Scientist: The target is a cell cycle protein from Xanthomonadaceae: MAAAQAPPLPAHGVAALEQEIDDAAPDRQACFAWQQMQVRRWRQCLYLLRPHSAWPVSWQACWDGTTPLPLPDGAQLQLHGAPGLRFAQPLLVRARQGGERIVLPQRAHSHRLKHLLQALDLPPWQRARLPILWADGQVLAAGDRIVSAALNDWLRAHGASLRWRDHDNAN

The starting minibinder is: MTFEELFKRGRFDEESIEDEKDRKVLKEFFAEFMGYNIEDIKYDKEKKELYYRKGKKEVALYFEGNTLVIEFR

All structures and binding outcomes here are predicted, not measured.

The first trial combines F3Y and V69I. Binder Phe3 rests against target Trp34 and Met37, and Val69 against target Cys45 and Tyr47. Is the effect on affinity enhancing, neutral or detrimental?

Colleague: Neutral, by prediction. Both replacements keep their partners, probably because they preserve the aromatic ring and the branched hydrophobic shape. The starting design remains the current lead.

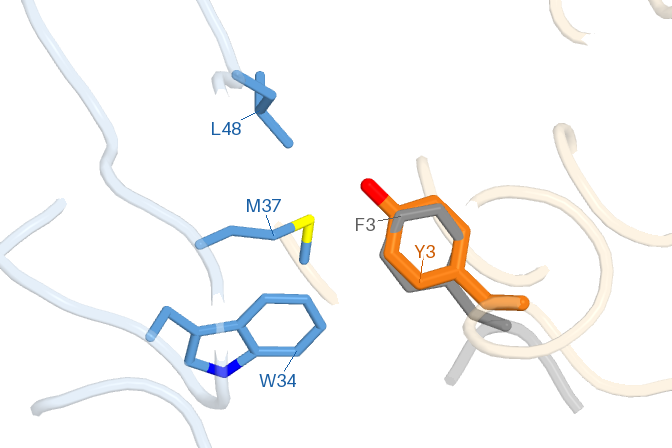
F3Y near target Trp34, Met37 and Leu48, with the old side chain gray, the new one orange and target residues blue. Throughout, dashed lines are the polar contacts of just the one model drawn; only those that persist from model to model count as bonds in the text.

Scientist: Binder Glu15 has no steady target contact. Does E15A make the binder less sticky?

Colleague: No, it is predicted to be about equally sticky, and is not kept. Ala15 also stays clear of the target, although the pose shifts and binder Arg9 gains a backbone hydrogen bond to target Arg50.

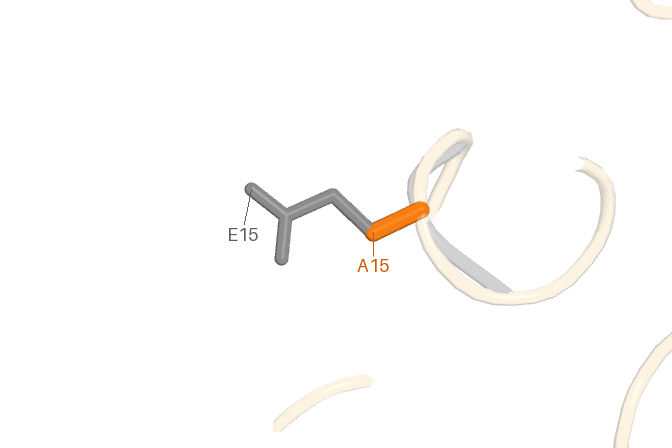
E15A, with the old binder overlaid on the new pose and no target residue close enough to draw.

Scientist: Binder Phe7 contacts target Gln36, Met37 and Arg50, while Val69 meets target Cys45 and Tyr47. How do F7S and V69F alter recognition?

Colleague: Predicted recognition worsens greatly, with no reliable pose, so both are dropped. Serine may leave a gap or phenylalanine may crowd its neighbors; the trial cannot separate them.

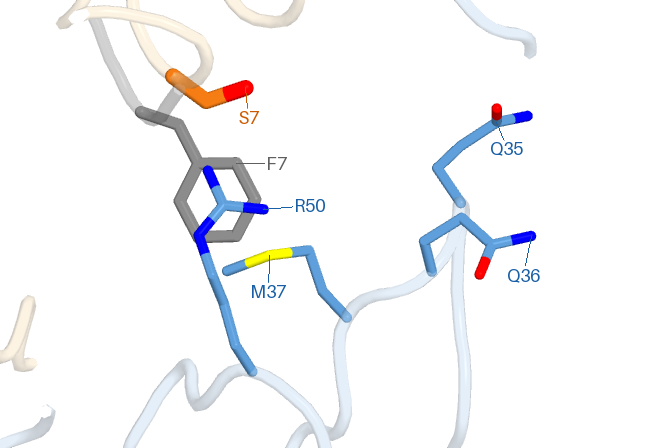
F7S near target Gln35, Gln36, Met37 and Arg50.

Scientist: Could E4D with F7Y give a tighter hold? Binder Glu4 lacks steady contact, and Phe7's backbone hydrogen-bonds to target Arg50.

Colleague: No, the modelled hold stays similar, and neither is kept. Asp4 grazes target Gln35. Tyr7 loses target Gln36 but retains Met37 and Arg50, adding a hydrogen bond to the latter's backbone. Either ring seems acceptable.

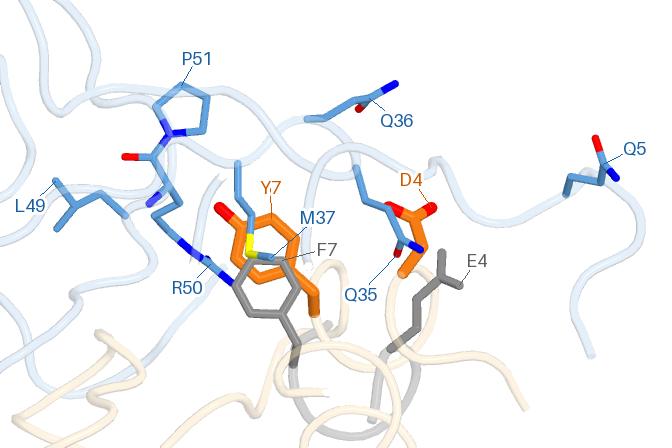
F7Y and E4D near target Gln35, Gln36, Met37 and Arg50.

Scientist: Binder Ile70 and Phe72 form backbone hydrogen bonds with target Leu46 and Gln44. Ile70 also touches target Leu48, and Phe72 touches Glu18, Ile21 and Leu46. How would you classify I70V with F72Y?

Colleague: Neutral for predicted affinity, so the starting design stays. Val70 leans on target Leu46 instead, and Tyr72 adds a hydrogen bond to target Glu18. The backbone pairing survives, which may matter more.

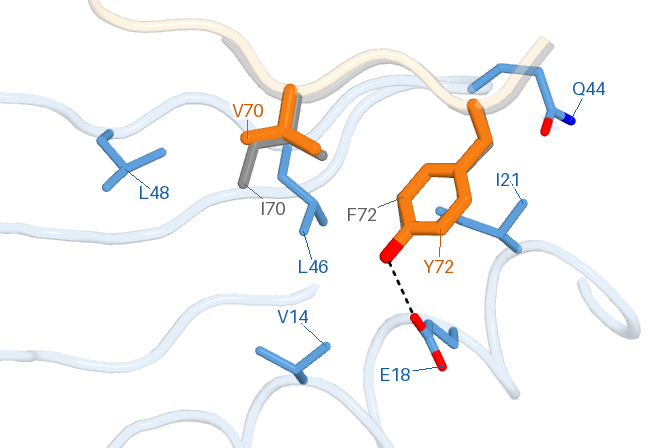
F72Y and I70V near target Glu18, Ile21, Gln44, Leu46 and Leu48.

Scientist: Binder Glu14 has no steady contact, and Glu64 only brushes target Tyr47. With E14I and E64L, is the binder less sticky?

Colleague: No, it is predicted to be stickier and becomes the current lead. Ile14 makes no steady contact, while Leu64 skims the target's tail, His167 through Ala170. Binder Asn66 and Thr67 gain hydrogen bonds to the backbones of target His167 and Asp168. Removing negative charge near Asp168 may help, though neither mutation is isolated.

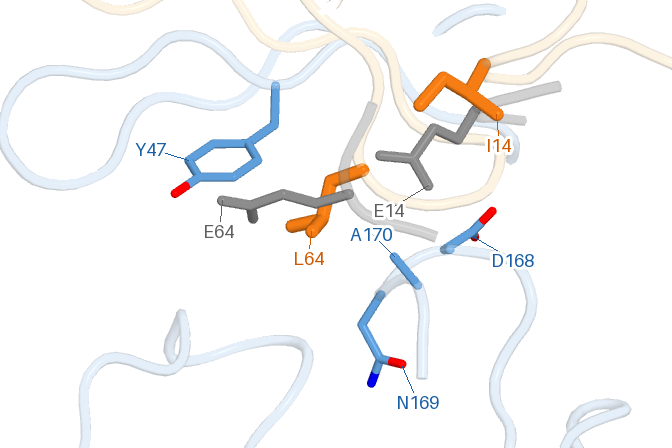
E64L and E14I, with target Tyr47, Asp168, Asn169 and Ala170.

Scientist: Binder Gly65, in a loop, lightly touches target His167 and Ala170. What does G65H do to recognition?

Colleague: It worsens in the prediction, so glycine stays. His65 contacts and hydrogen-bonds to target Arg145, but the pose shifts, and binder Asn66 and Thr67 lose their bonds to the tail. Glycine's small size or flexibility probably suits this turn.

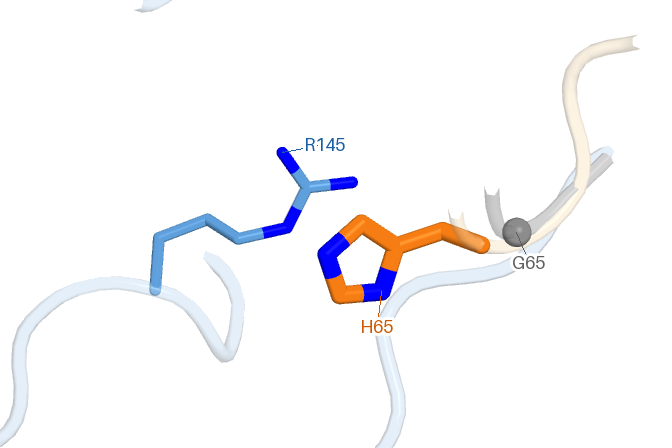
G65H near target Arg145, with the old binder overlaid on the new pose.

Scientist: Binder Asn66 lies against target His167, and their backbones hydrogen-bond. Could N66K tighten the hold?

Colleague: Yes, a tighter hold is predicted, and this becomes the current lead. Lys66 keeps the backbone bond but loses the packing, and binder Phe33 leaves target Val39. The contacts do not explain the gain, though positive charge may suit nearby target Asp168.

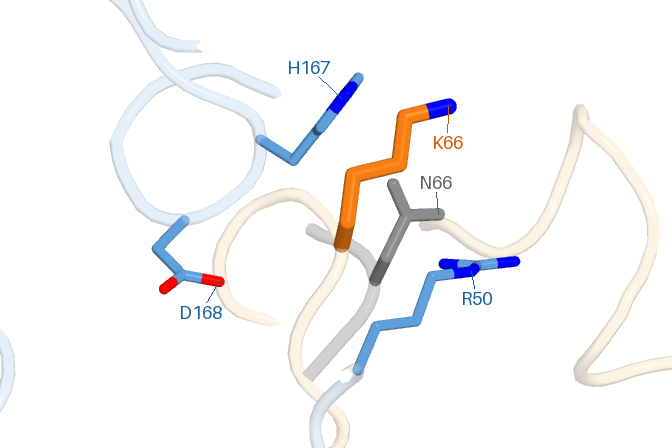
N66K near target Arg50, His167 and Asp168.

Scientist: Binder Glu71 sits against target Cys45. Is E71V enhancing, neutral or detrimental?

Colleague: Strongly detrimental to predicted affinity, and it is discarded. Val71 still meets Cys45, but the pose shifts. Binder Phe3 and Phe7 lose target Met37, while binder Val25 reaches it and binder Asp22 forms a salt bridge with target Arg50. Glutamate may favor the earlier alignment, for reasons the contacts leave unclear.

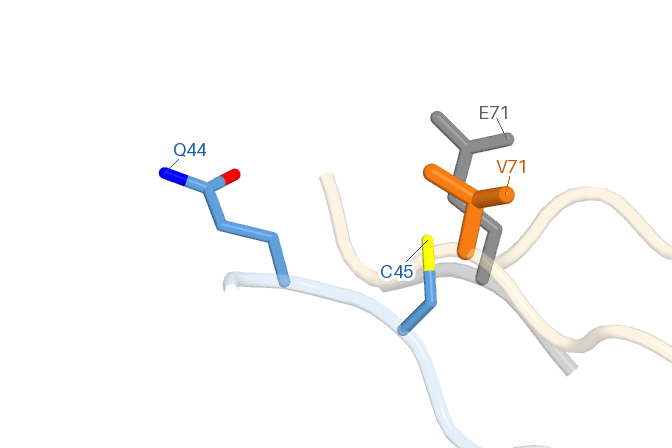
E71V beside target Gln44 and Cys45.

Scientist: Binder Ile70 and Phe72 cover target Leu48 and Leu46. Do I70T and F72L reduce stickiness?

Colleague: Yes, the binder is predicted to be far less sticky, with no trustworthy pose, so neither is kept. A polar group beside those leucines, the missing ring, or both could be responsible.

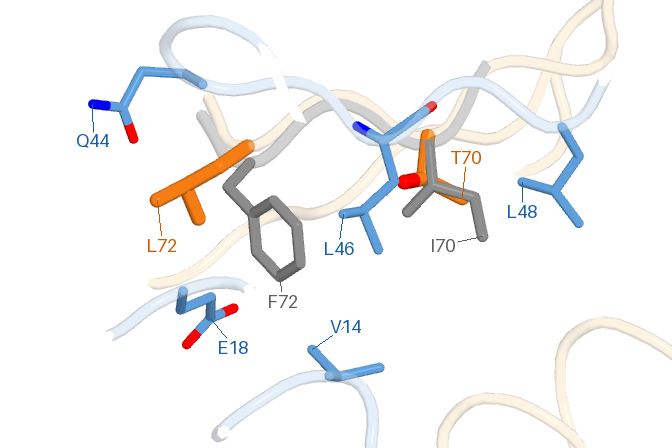
F72L and I70T overlaid on the earlier pose, near target Gln44, Leu46 and Leu48.

Scientist: Binder Phe3 now touches target Met37, and Ile70 still meets target Leu48. How do F3I and I70A affect recognition?

Colleague: Computed recognition is about unchanged, as is the current lead. Ile3 touches target Trp34 instead. Ala70 loses Leu48 but keeps its backbone bond. Binder Leu68 now contacts Leu48, and binder Lys57 forms a salt bridge with target Glu18, perhaps compensating.

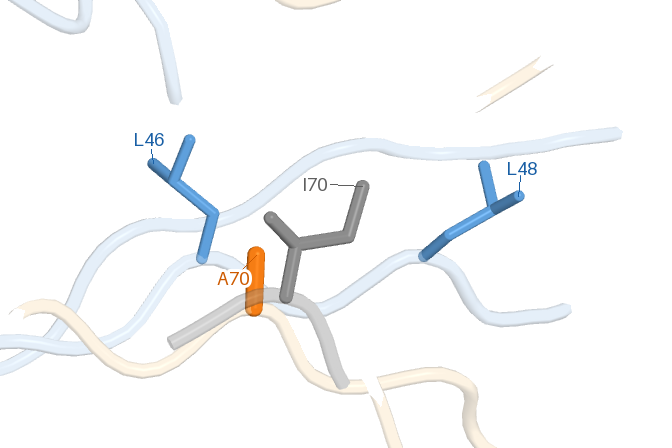
I70A beside target Leu46 and Leu48.

Scientist: Binder Lys8 grazes target Gln36 and Arg50, and Phe33 rests on target Val14. Could K8N with F33Y strengthen the hold?

Colleague: Yes, the modelled hold is tighter, making this the current lead. Asn8 keeps the same faint contacts, while Tyr33 touches both target Leu9 and Val14. Wider hydrophobic coverage could help, as could removing positive charge near Arg50; the credit cannot be divided.

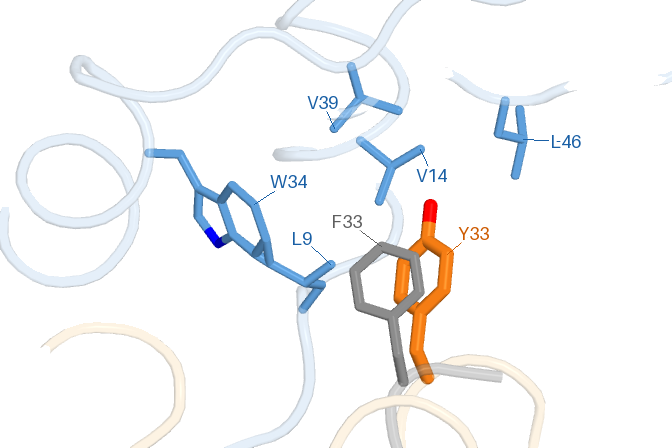
F33Y near target Leu9, Val14, Trp34, Val39 and Leu46.

Scientist: Binder Thr67 contacts target Tyr47 and Leu49 and hydrogen-bonds to Asp168 and Asn169. Binder Leu68 pairs backbones with target Leu48. Where do T67E and L68I fall?

Colleague: They are strongly detrimental to predicted affinity, and are dropped. The pose shifts, and Glu67 retains target Leu49 and bonds to Gln126, but loses Tyr47 and the tail. Ile68 keeps its bond and adds packing with Leu48. A longer, acidic side chain may fit poorly near Asp168, though Ile68 could contribute.

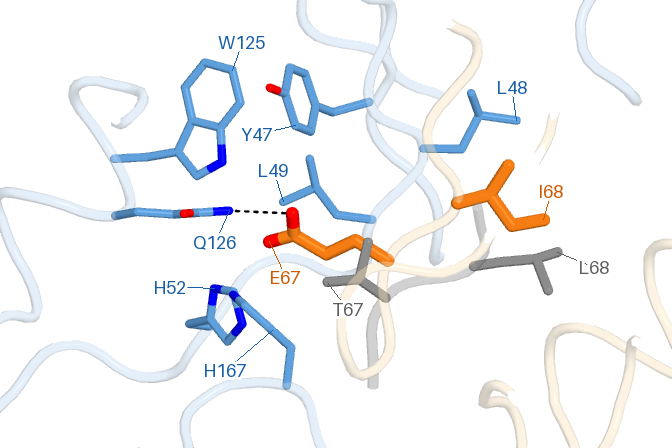
T67E and L68I near target Tyr47, Leu48, Leu49 and Gln126.

Scientist: Binder Glu32 has no steady contact, and Leu68 has that backbone bond to target Leu48. Is the binder less sticky with E32D and L68W?

Colleague: Yes, far less by prediction, so both are discarded. Asp32 makes no steady contact. Trp68 keeps the bond and presses against Leu48, but binder Phe63 and Gly65 lose hydrogen bonds to target Asn171. The bulky ring may disturb the neighboring loop.

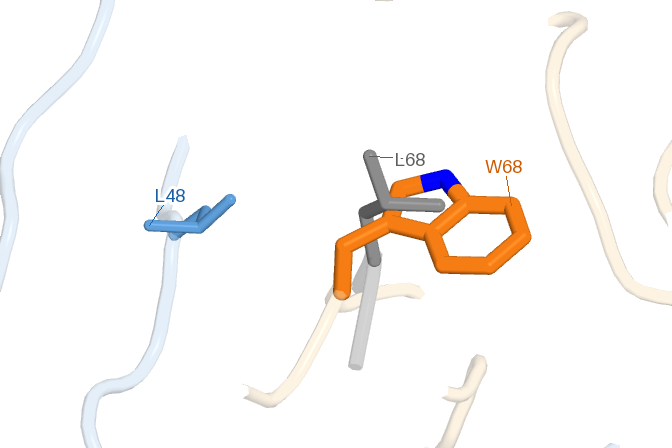
L68W beside target Leu48.

Scientist: Binder Leu64 skims target Asp168 through Asn171, and Ile70 touches target Leu48. How does recognition respond to L64D with I70F?

Colleague: It is predicted to worsen sharply, and the current lead stands. Phe70 keeps isoleucine's contacts, but the pose shifts, Asp64 grazes target Tyr47 and Gln126 instead, and the bonds to target Asn171 disappear. As with the original glutamate, an acid here may repel the tail, although crowding by Phe70 is also possible.

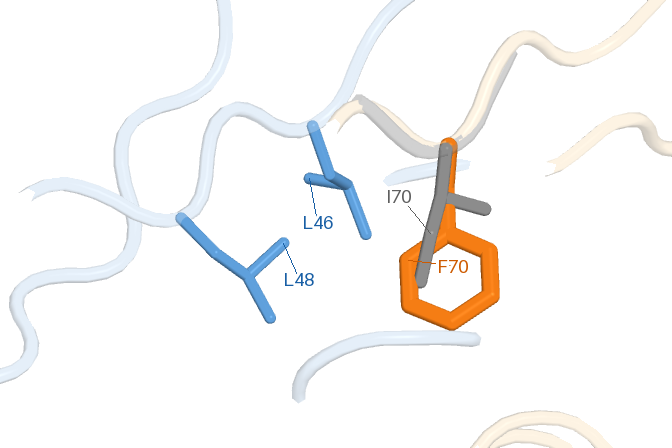
I70F near target Leu46 and Leu48, with the old binder overlaid on the new pose.

Scientist: Neither binder Thr2 nor Glu32 steadily touches the target. Could T2S with E32D tighten the hold?

Colleague: No, the expected hold stays similar, and neither is kept. Ser2 stays clear, Asp32 brushes target Val14, and binder Tyr33 gains target Leu17. Since E32D is tolerated here, L68W probably caused the loss when those two were paired.

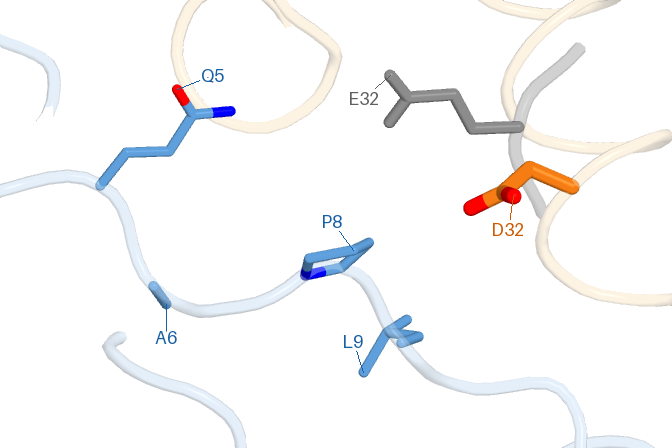
E32D near target Gln5, Ala6, Pro8 and Leu9.

Scientist: Which design is best overall?

Colleague: The one carrying K8N, E14I, F33Y, E64L and N66K, predicted to bind far better than the start, with a confidently modelled interface: MTFEELFNRGRFDIESIEDEKDRKVLKEFFAEYMGYNIEDIKYDKEKKELYYRKGKKEVALYFLGKTLVIEFR

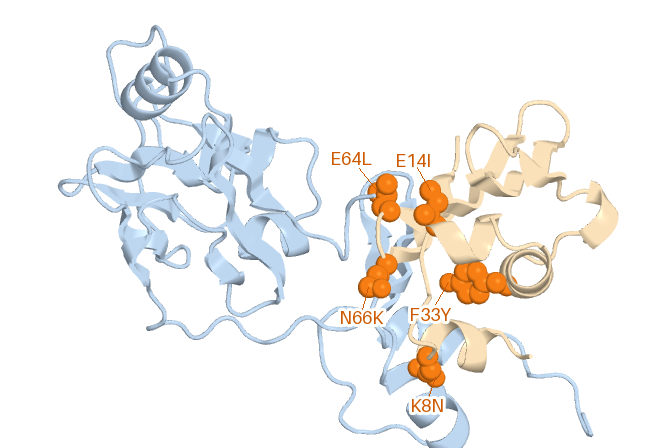
The final complex, with the target pale blue, the binder pale orange and side chains that differ from the start as orange spheres.

Scientist: What does this target want from a binder?

Colleague: The predictions favor a strand whose residues 68, 70 and 72 pair backbones with target Leu48, Leu46 and Gln44. That strand does well with leucine at 68, valine or isoleucine at 69, a small or medium aliphatic residue at 70, glutamate at 71 and an aromatic ring at 72.

On the binder's helices, they favor a hydrophobic residue at 3 and a ring at 7 near target Trp34 and Met37, with Phe29 and Tyr33 covering target Leu9, Val14 and Leu48. Binder Leu64, Gly65, Lys66 and Thr67 suit the target's tail.

Avoid histidine at binder position 65, valine at 71 and probably tryptophan at 68. Acids at 64 or 67, serine at 7, phenylalanine at 69 or 70, threonine at 70, isoleucine at 68 and leucine at 72 are also suspect, though that evidence comes from paired mutations.